Arginine repressor and a three-helix minibinder: a worked design

The target is the arginine repressor from Bacilli, and the sequence may be one domain of it.

Target sequence: MKKSERLDLIKKIVLSHDIETQHELLALLKEQGLELTQATISRDMNEIGIVKIPSGSGPYIYGLSQDSGKKITQRPLSIRSSILSISEKNQGLKQHLYLKVVPGNAMVMKRYLYTDFAERIFGVIEDDDSILLLAKTEADADYIRDEVSRWVTNKSS

Starting binder sequence: SLLEELTELFDRFDRASSPPGNPQGEMNRMTDFLEQAEAGELTEEELEAAAEQMRQYAEEREAEAAQ

The predicted pose of the binder on its target:
């Protein structure tokens, strides 16, 4: 397998799995028919820019660094997993969404929310670990809540 | 074998790895040890010294993660 193909496979697996250790990554690669040494995988991960990042309330997992110098047109799975909870709709707050996120990820998550839902958002305020989103209409809030809730539900209750 | 022990010590450090601190320096040094060991470039005495240093790295990292 060429080096470029190997690096692409490593990146693909890291973006699609919650991986805590390089040993776990080696096991997944072996399932794909690629046996690497510990030193090789460590060097490949360093070359790609794979680092440990927060995974919500769980352990740190491997993901891509924001400062790797590569533009990613798709939102990485690790950023979606940064959402810990989303507020339920209620009678007095039909246009408001309150999101809890992994500390330090609120600003990046705000950017992604604007990327996906810009025409539906009136405004967003964030601090380190929370986001308050005001949608333009109740229907816009419902749409955003439905889309974002699938991100949280896929990570167990 | 000593190579297997080095690999297990790397995994032990990696499993305990979390912020705080900057573990990249330790990971780079351990990667260098593993590469040399995999290439057969280390004597048994050098392998034992590398294992001792990597064990110290893992123990320190585990203590930090437990805080």

Structures and outcomes alike are computed: a structure prediction model supplies each pose and a score of its interface settles each outcome, with no assay behind either, so whether any design really binds is unknown.

1. Step 1 made the swap D14E in the binder's first helix. Should D14E be adopted, the prediction was that the target would be held more weakly, so the starting design remained the template. In the template, binder D14 did several jobs at once. Its side chain formed a salt bridge with target K52 and hydrogen bonds to target Y62 and the backbone of target Q22, while its own backbone bonded to K52. It also packed against target T21 and Y62. With E14 the model gave no reliable pose, so no replacement contacts can be read. Glutamate keeps the negative charge but is longer, and that extra length probably fits poorly in so crowded a spot.

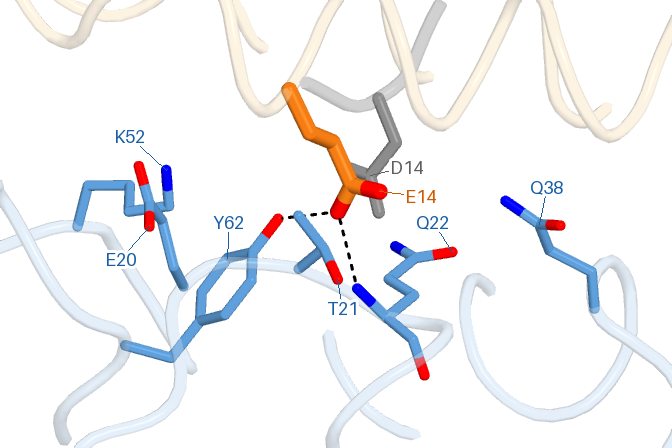
Close-up of D14E, with the old side chain in gray, the new one in orange and the target's residues, including T21, Q22, K52 and Y62, in blue. Dashes in these pictures mark polar contacts in a single prediction; the text goes by what most predictions agree on, which may be fewer bonds.

2. Step 2 made two swaps in the binder's second helix, N28D/Q36L. The affinity of the N28D/Q36L variant, set against the template, was predicted to come out ahead, and it became the new template. Neither N28 nor Q36 had held a steady contact with the target. Afterwards D28 hydrogen-bonded to target N46 and L36 packed against target V108, a pairing of two greasy side chains that plausibly helped. The pose also shifted, bringing binder Q24 into a hydrogen bond with N46 and the side chain of binder E38 into hydrogen bonds with the backbone of target Q38 and A39. Because the swaps came together, the gain cannot be assigned to either.

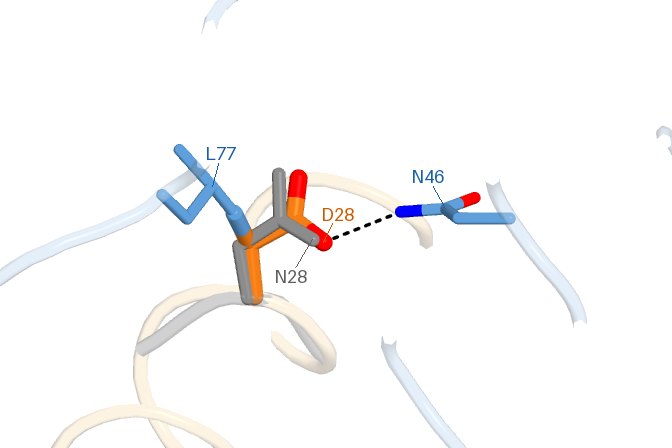
Close-up of N28D, with the old binder laid onto the new pose and target residues N46 and L77 drawn.

3. Step 3 combined R15E in the first helix with E41K in a loop. Following R15E/E41K, the complex with the target was predicted to be less stable, and the template stayed as it was. Binder R15 had formed salt bridges with target E20 and E24 and packed on target T21; E15 kept only the packing. An acid facing two target acids would be expected to repel them, which is a likely part of the loss. Binder E41 had made only a marginal contact with target R111, and K41 made none that lasted. The hydrogen bonds from binder Q24 and D28 to target N46 disappeared too, so the swaps' separate shares stay unknown.

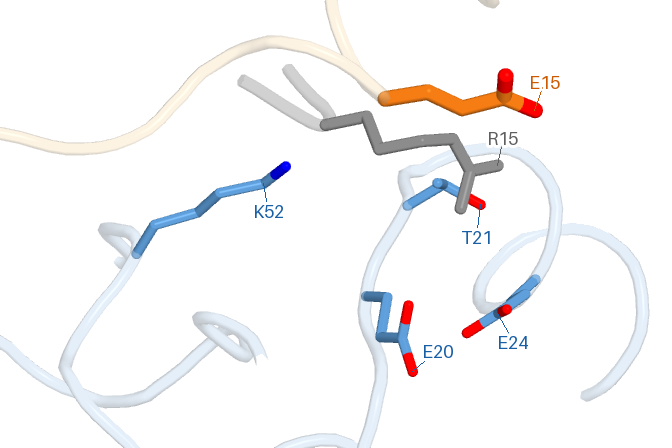
Close-up of R15E, with target residues E20, T21, E24 and K52 drawn.

4. Step 4 paired E35V in the second helix with L42I in a loop. Should E35V/L42I be adopted, the target was expected to be held more weakly, so the template was kept. Binder E35 had formed a salt bridge with target R43, whereas L42 had no steady contact to lose. The variant gave no dependable pose, so its new contacts are unknown. Valine carries no charge with which to answer the arginine, and this may explain some of the loss, though L42I was not tested separately.

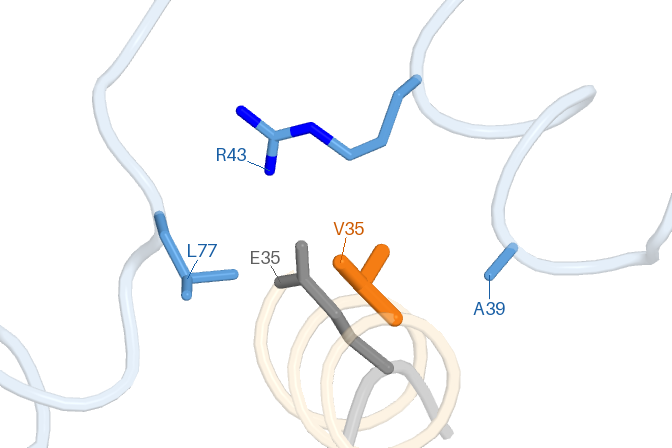
Close-up of E35V, with target residues A39, R43 and L77 drawn.

5. Step 5 changed two positions on the second helix, E35W/E38H. The affinity of the E35W/E38H variant, set against the template, was predicted to come out far behind, and the template was retained. Binder E35 had again offered its salt bridge to target R43. One helical turn further on, binder E38 had packed on target T37 and A39, and its side chain had hydrogen-bonded to T37 and to the backbone of Q38 and A39. No trustworthy pose came back for the variant. Two acids had given way to bulky rings, a change in both size and charge that the site probably could not absorb; which swap cost more cannot be told.

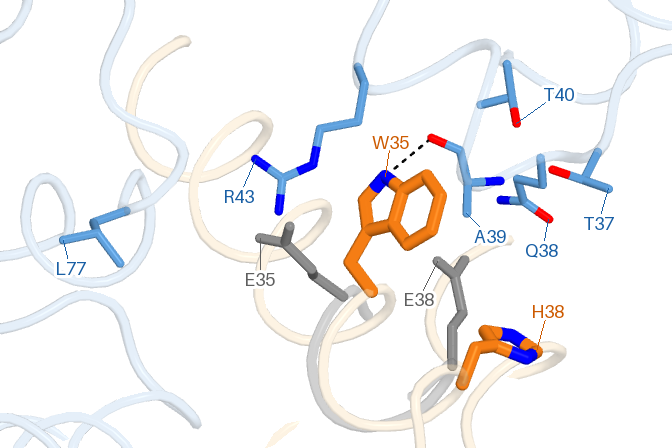
Close-up of E35W/E38H, with target residues including T37, Q38, A39 and R43 drawn.

6. Step 6 made a single swap in the first helix, T7L. Following T7L, the complex with the target was predicted to be far more stable, and this variant became the new template. Binder T7 had made no steady contact. L7 packed against target Q38, and binder E38 came to pack on that same residue. Leucine is larger and greasier than threonine, so it probably covers the non-polar part of the glutamine side chain better. As the only change made, T7L can be credited with the predicted gain.

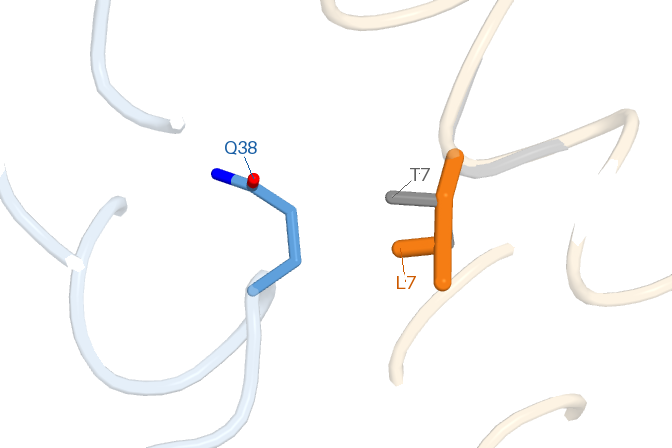
Close-up of T7L, with the old binder laid onto the new pose and target residue Q38 drawn.

7. Step 7 made the swap R29Q in the second helix. Should R29Q be adopted, the target was predicted to be held about equally tightly, so the template did not change. Binder R29 had no steady contact with the target. Q29 gained several: hydrogen bonds to target N105 and to the backbone of target P103, along with packing on N105. The contacts alone do not explain why these additions brought no predicted benefit.

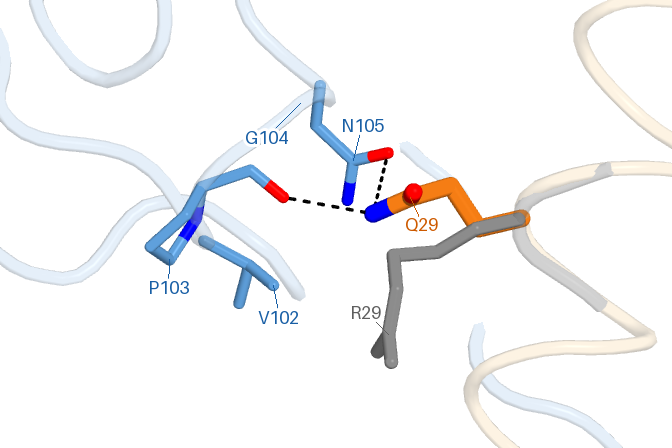
Close-up of R29Q, with the old binder laid onto the new pose and target residues V102, P103, G104 and N105 drawn.

8. Step 8 joined S17A, in the loop after the first helix, to E35D in the second helix. The affinity of the S17A/E35D variant, set against the template, was predicted to come out behind, and the template was kept. Little was visibly lost. The backbone of binder residue 17 still hydrogen-bonded to target K52, as it had with serine. D35 still packed on target A39 and kept the salt bridge with target R43, even adding some packing on that arginine. The listed contacts therefore do not account for the result, and neither swap can be singled out.

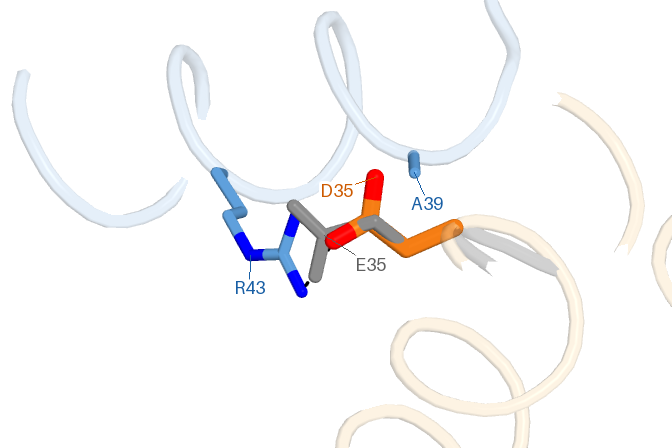
Close-up of E35D, with the old binder laid onto the new pose and target residues A39 and R43 drawn.

9. Step 9 returned to the second helix with one swap, E38M. Following E38M, the complex with the target was predicted to be far less stable, and the template stood. Binder E38 had packed on target T37 and Q38 while its side chain hydrogen-bonded to the backbone of Q38 and A39. M38 yielded no pose that could be relied on. Methionine is similar in length but has no carboxylate to make those hydrogen bonds, which is the likeliest reason for the drop. Here the swap stood alone, so the predicted loss belongs to it.

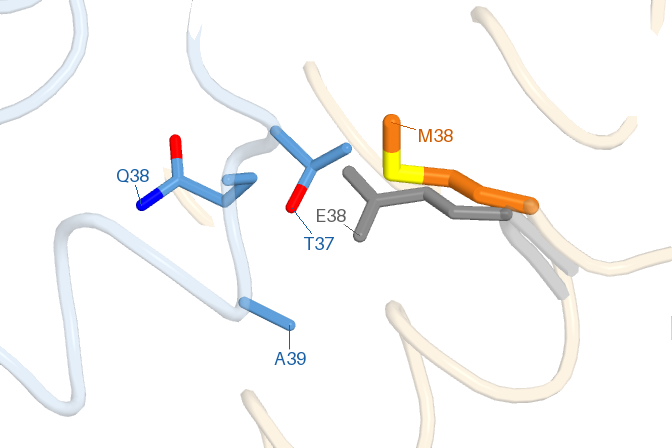
Close-up of E38M, with the variant laid onto the template's pose and target residues T37, Q38 and A39 drawn.

10. Step 10 combined D14W in the first helix with Q24T in the second. Should D14W/Q24T be adopted, the target was predicted to be held far more weakly, so the template was kept. Binder D14 still had its full set of partners: the salt bridge and backbone hydrogen bond to target K52, the side-chain hydrogen bonds to target Y62 and the backbone of Q22, and packing on T21 and Y62. Binder Q24 had only a marginal contact with target N46. The variant's pose was not dependable. Tryptophan is uncharged and much larger than aspartate, so it probably could neither pair with K52 nor fit the space, although Q24T may have contributed.

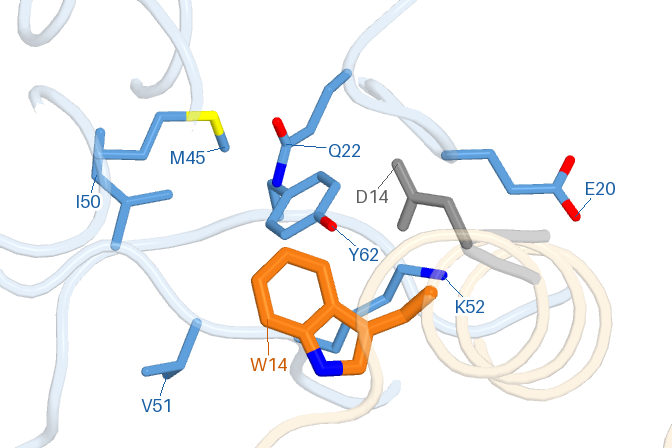
Close-up of D14W, with the variant laid onto the template's pose and target residues including Q22, K52 and Y62 drawn.

11. Step 11 made the swap D11E in the first helix. The affinity of the D11E variant, set against the template, was predicted to come out about even, and the template was not replaced. Binder D11 had hydrogen-bonded to target T21 and packed on target H23. E11 gave up the hydrogen bond but packed on both residues. One kind of contact was traded for another, and with the negative charge preserved, the two acids may be near equivalents here.

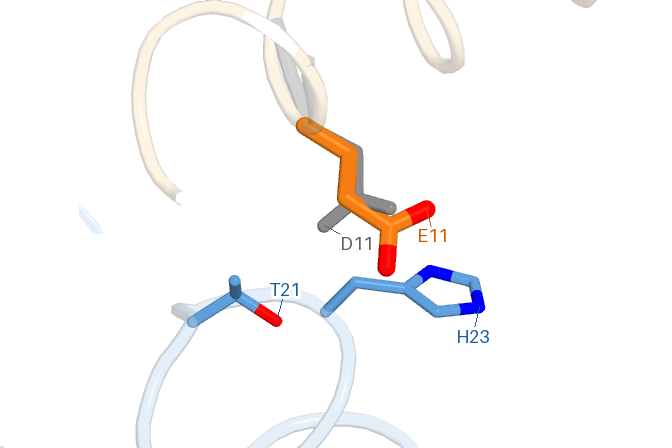
Close-up of D11E, with the old binder laid onto the new pose and target residues T21 and H23 drawn.

12. Step 12 changed the second helix at two positions, E35F/E38L. Following E35F/E38L, the complex with the target was predicted to be far less stable, and the template was retained. Binder E35 had packed on target A39 and formed its salt bridge with target R43. Binder E38 had packed on target T37 and Q38 and hydrogen-bonded to the backbone of Q38 and A39. No reliable pose replaced them. Two greasy side chains cannot supply the lost charge and hydrogen bonds, a probable cause, but the pair does not show how the loss was divided.

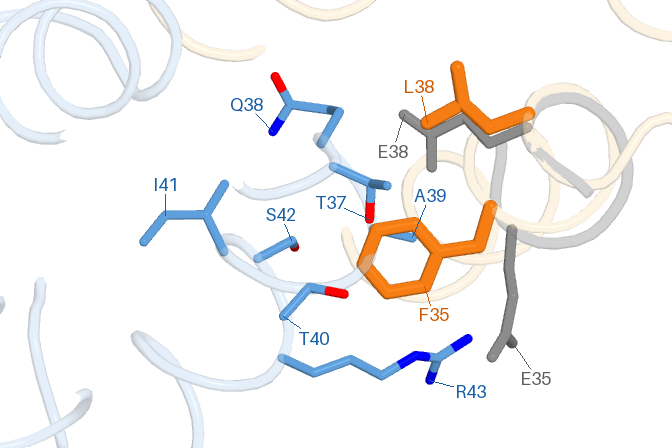
Close-up of E35F/E38L, with target residues including T37, Q38, A39 and R43 drawn.

13. Step 13 made two swaps in the loop after the first helix, S17M/P20D. Should S17M/P20D be adopted, the target was predicted to be held more tightly, and the variant became the new template. Binder S17 had offered only a backbone hydrogen bond to target K52. M17 instead packed on K52 and target Y62, and its long, greasy side chain probably covers more of that surface. Binder P20 had no steady contact, and D20 gained just a slight one with target Y60. The pose shifted, and binder D11 no longer packed on target H23. The better contacts lie at M17, but the swaps were not separated.

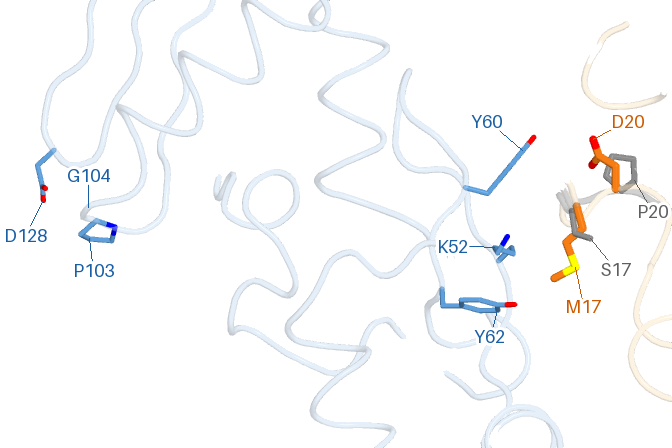
Close-up of S17M/P20D, with target residues including K52, Y60 and Y62 drawn.

14. Step 14 paired T31I with E38R, both in the second helix. The affinity of the T31I/E38R variant, set against the template, was predicted to come out far behind, so the template stayed. Binder T31 had packed on target A39, S42 and R43 and hydrogen-bonded to S42; I31 packed on A39 alone. R38 held none of E38's contacts. As the pose shifted, binder L7 and L34 lost their packing on target Q38, and binder D32 lost its salt bridge with target R43. Isoleucine's side chain cannot hydrogen-bond and arginine reverses E38's charge, so either swap could have contributed.

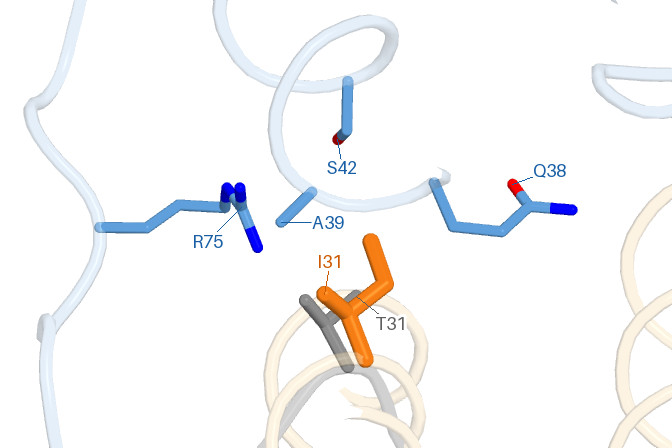
Close-up of T31I, with the old binder laid onto the new pose and target residues Q38, A39, S42 and R75 drawn.

15. Step 15 joined D14P in the first helix to E38D in the second. Following D14P/E38D, the complex with the target was predicted to be far less stable, and the template was kept. P14 packed on target K52 and Y60 but made none of D14's hydrogen bonds, nor its salt bridge with K52. D38 packed on target A39 only, without E38's hydrogen bonds to the backbone of Q38 and A39. The binder settled in a different pose. Proline has no charge and tends to disrupt helices, which probably hurt, but the shorter acid at 38 may have hurt as well.

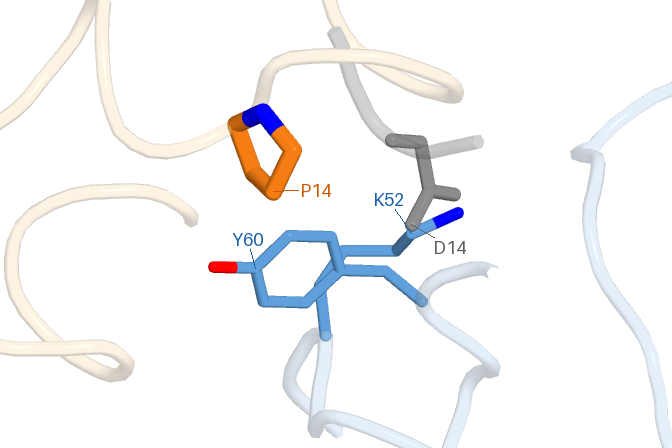
Close-up of D14P, with the old binder laid onto the new pose and target residues K52 and Y60 drawn.

16. Step 16 made two swaps in the third helix, E48Q/R61Q. Should E48Q/R61Q be adopted, the target was predicted to be held about equally tightly, so the template was unchanged. Neither position touched the target before or after, which fits the small effect. The pose did shift: the backbone of binder E41 hydrogen-bonded to target R111, and binder E46 packed on target M107 and formed a salt bridge with R111. Why these extra contacts brought no predicted gain is not clear.

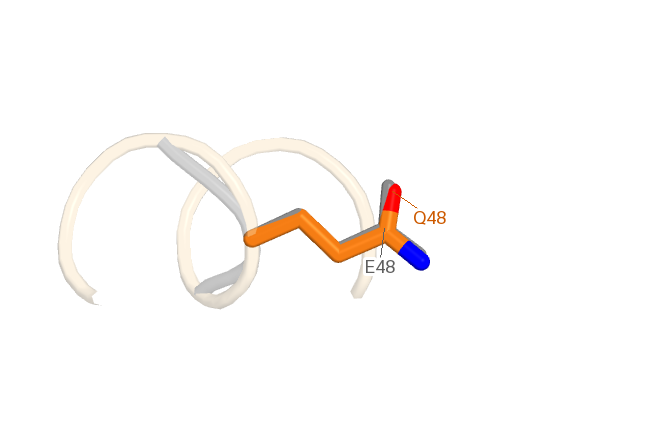
Close-up of E48Q, with the old binder laid onto the new pose and no target residue close enough to be drawn.

The best design overall was therefore the template set at step 13, which carries T7L, S17M, P20D, N28D and Q36L. It is predicted to bind far better than the starting design.

Final binder sequence: SLLEELLELFDRFDRAMSPDGNPQGEMDRMTDFLELAEAGELTEEELEAAAEQMRQYAEEREAEAAQ

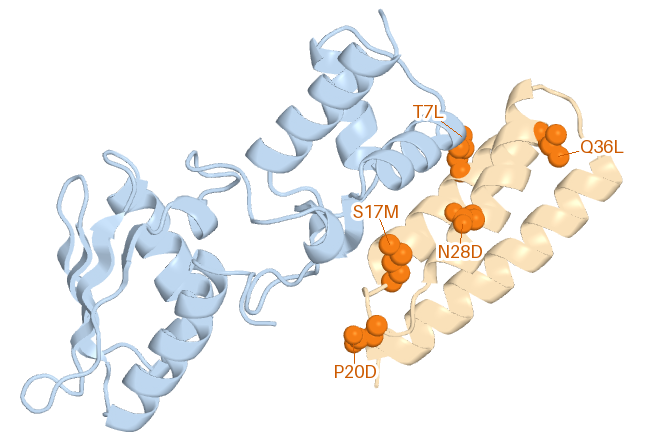
The whole final complex, with the target in pale blue, the binder in pale orange and the side chains that differ from the start as orange spheres.

What this target wants from a binder, as far as the predictions go, is two helices that set acids and greasy side chains in particular places. Position 14 favors aspartate, which reaches target K52, Y62 and the backbone of Q22; glutamate alone was predicted to be worse, and tryptophan and proline did badly in pairs. Position 38 favors glutamate, bonded to the backbone of target Q38 and A39. Methionine alone was predicted to be far worse, and every pair that replaced this glutamate fared as poorly.

Position 35 seems to favor glutamate beside target R43, though every replacement was tested with a second swap, and aspartate's poorer result is unexplained. Position 15 likewise seems to suit a positive side chain near target E20, and position 31 a small one that can hydrogen-bond to target S42, again on paired evidence. At position 11, either acid served.

Greasy side chains are favored where they can cover target side chains: leucine at position 7 against Q38, on the clear evidence of a single swap, and perhaps methionine at 17 against K52 and Y62. F10 and L34 also pack on Q38 but were never varied. The gain from N28D/Q36L is less easily explained, since neither residue keeps a steady contact in the final design.

The predictions advise against removing the acids at 14 and 38, and against placing an acid at 15. They also caution against counting contacts as gains in themselves: R29Q added several and was expected to change almost nothing.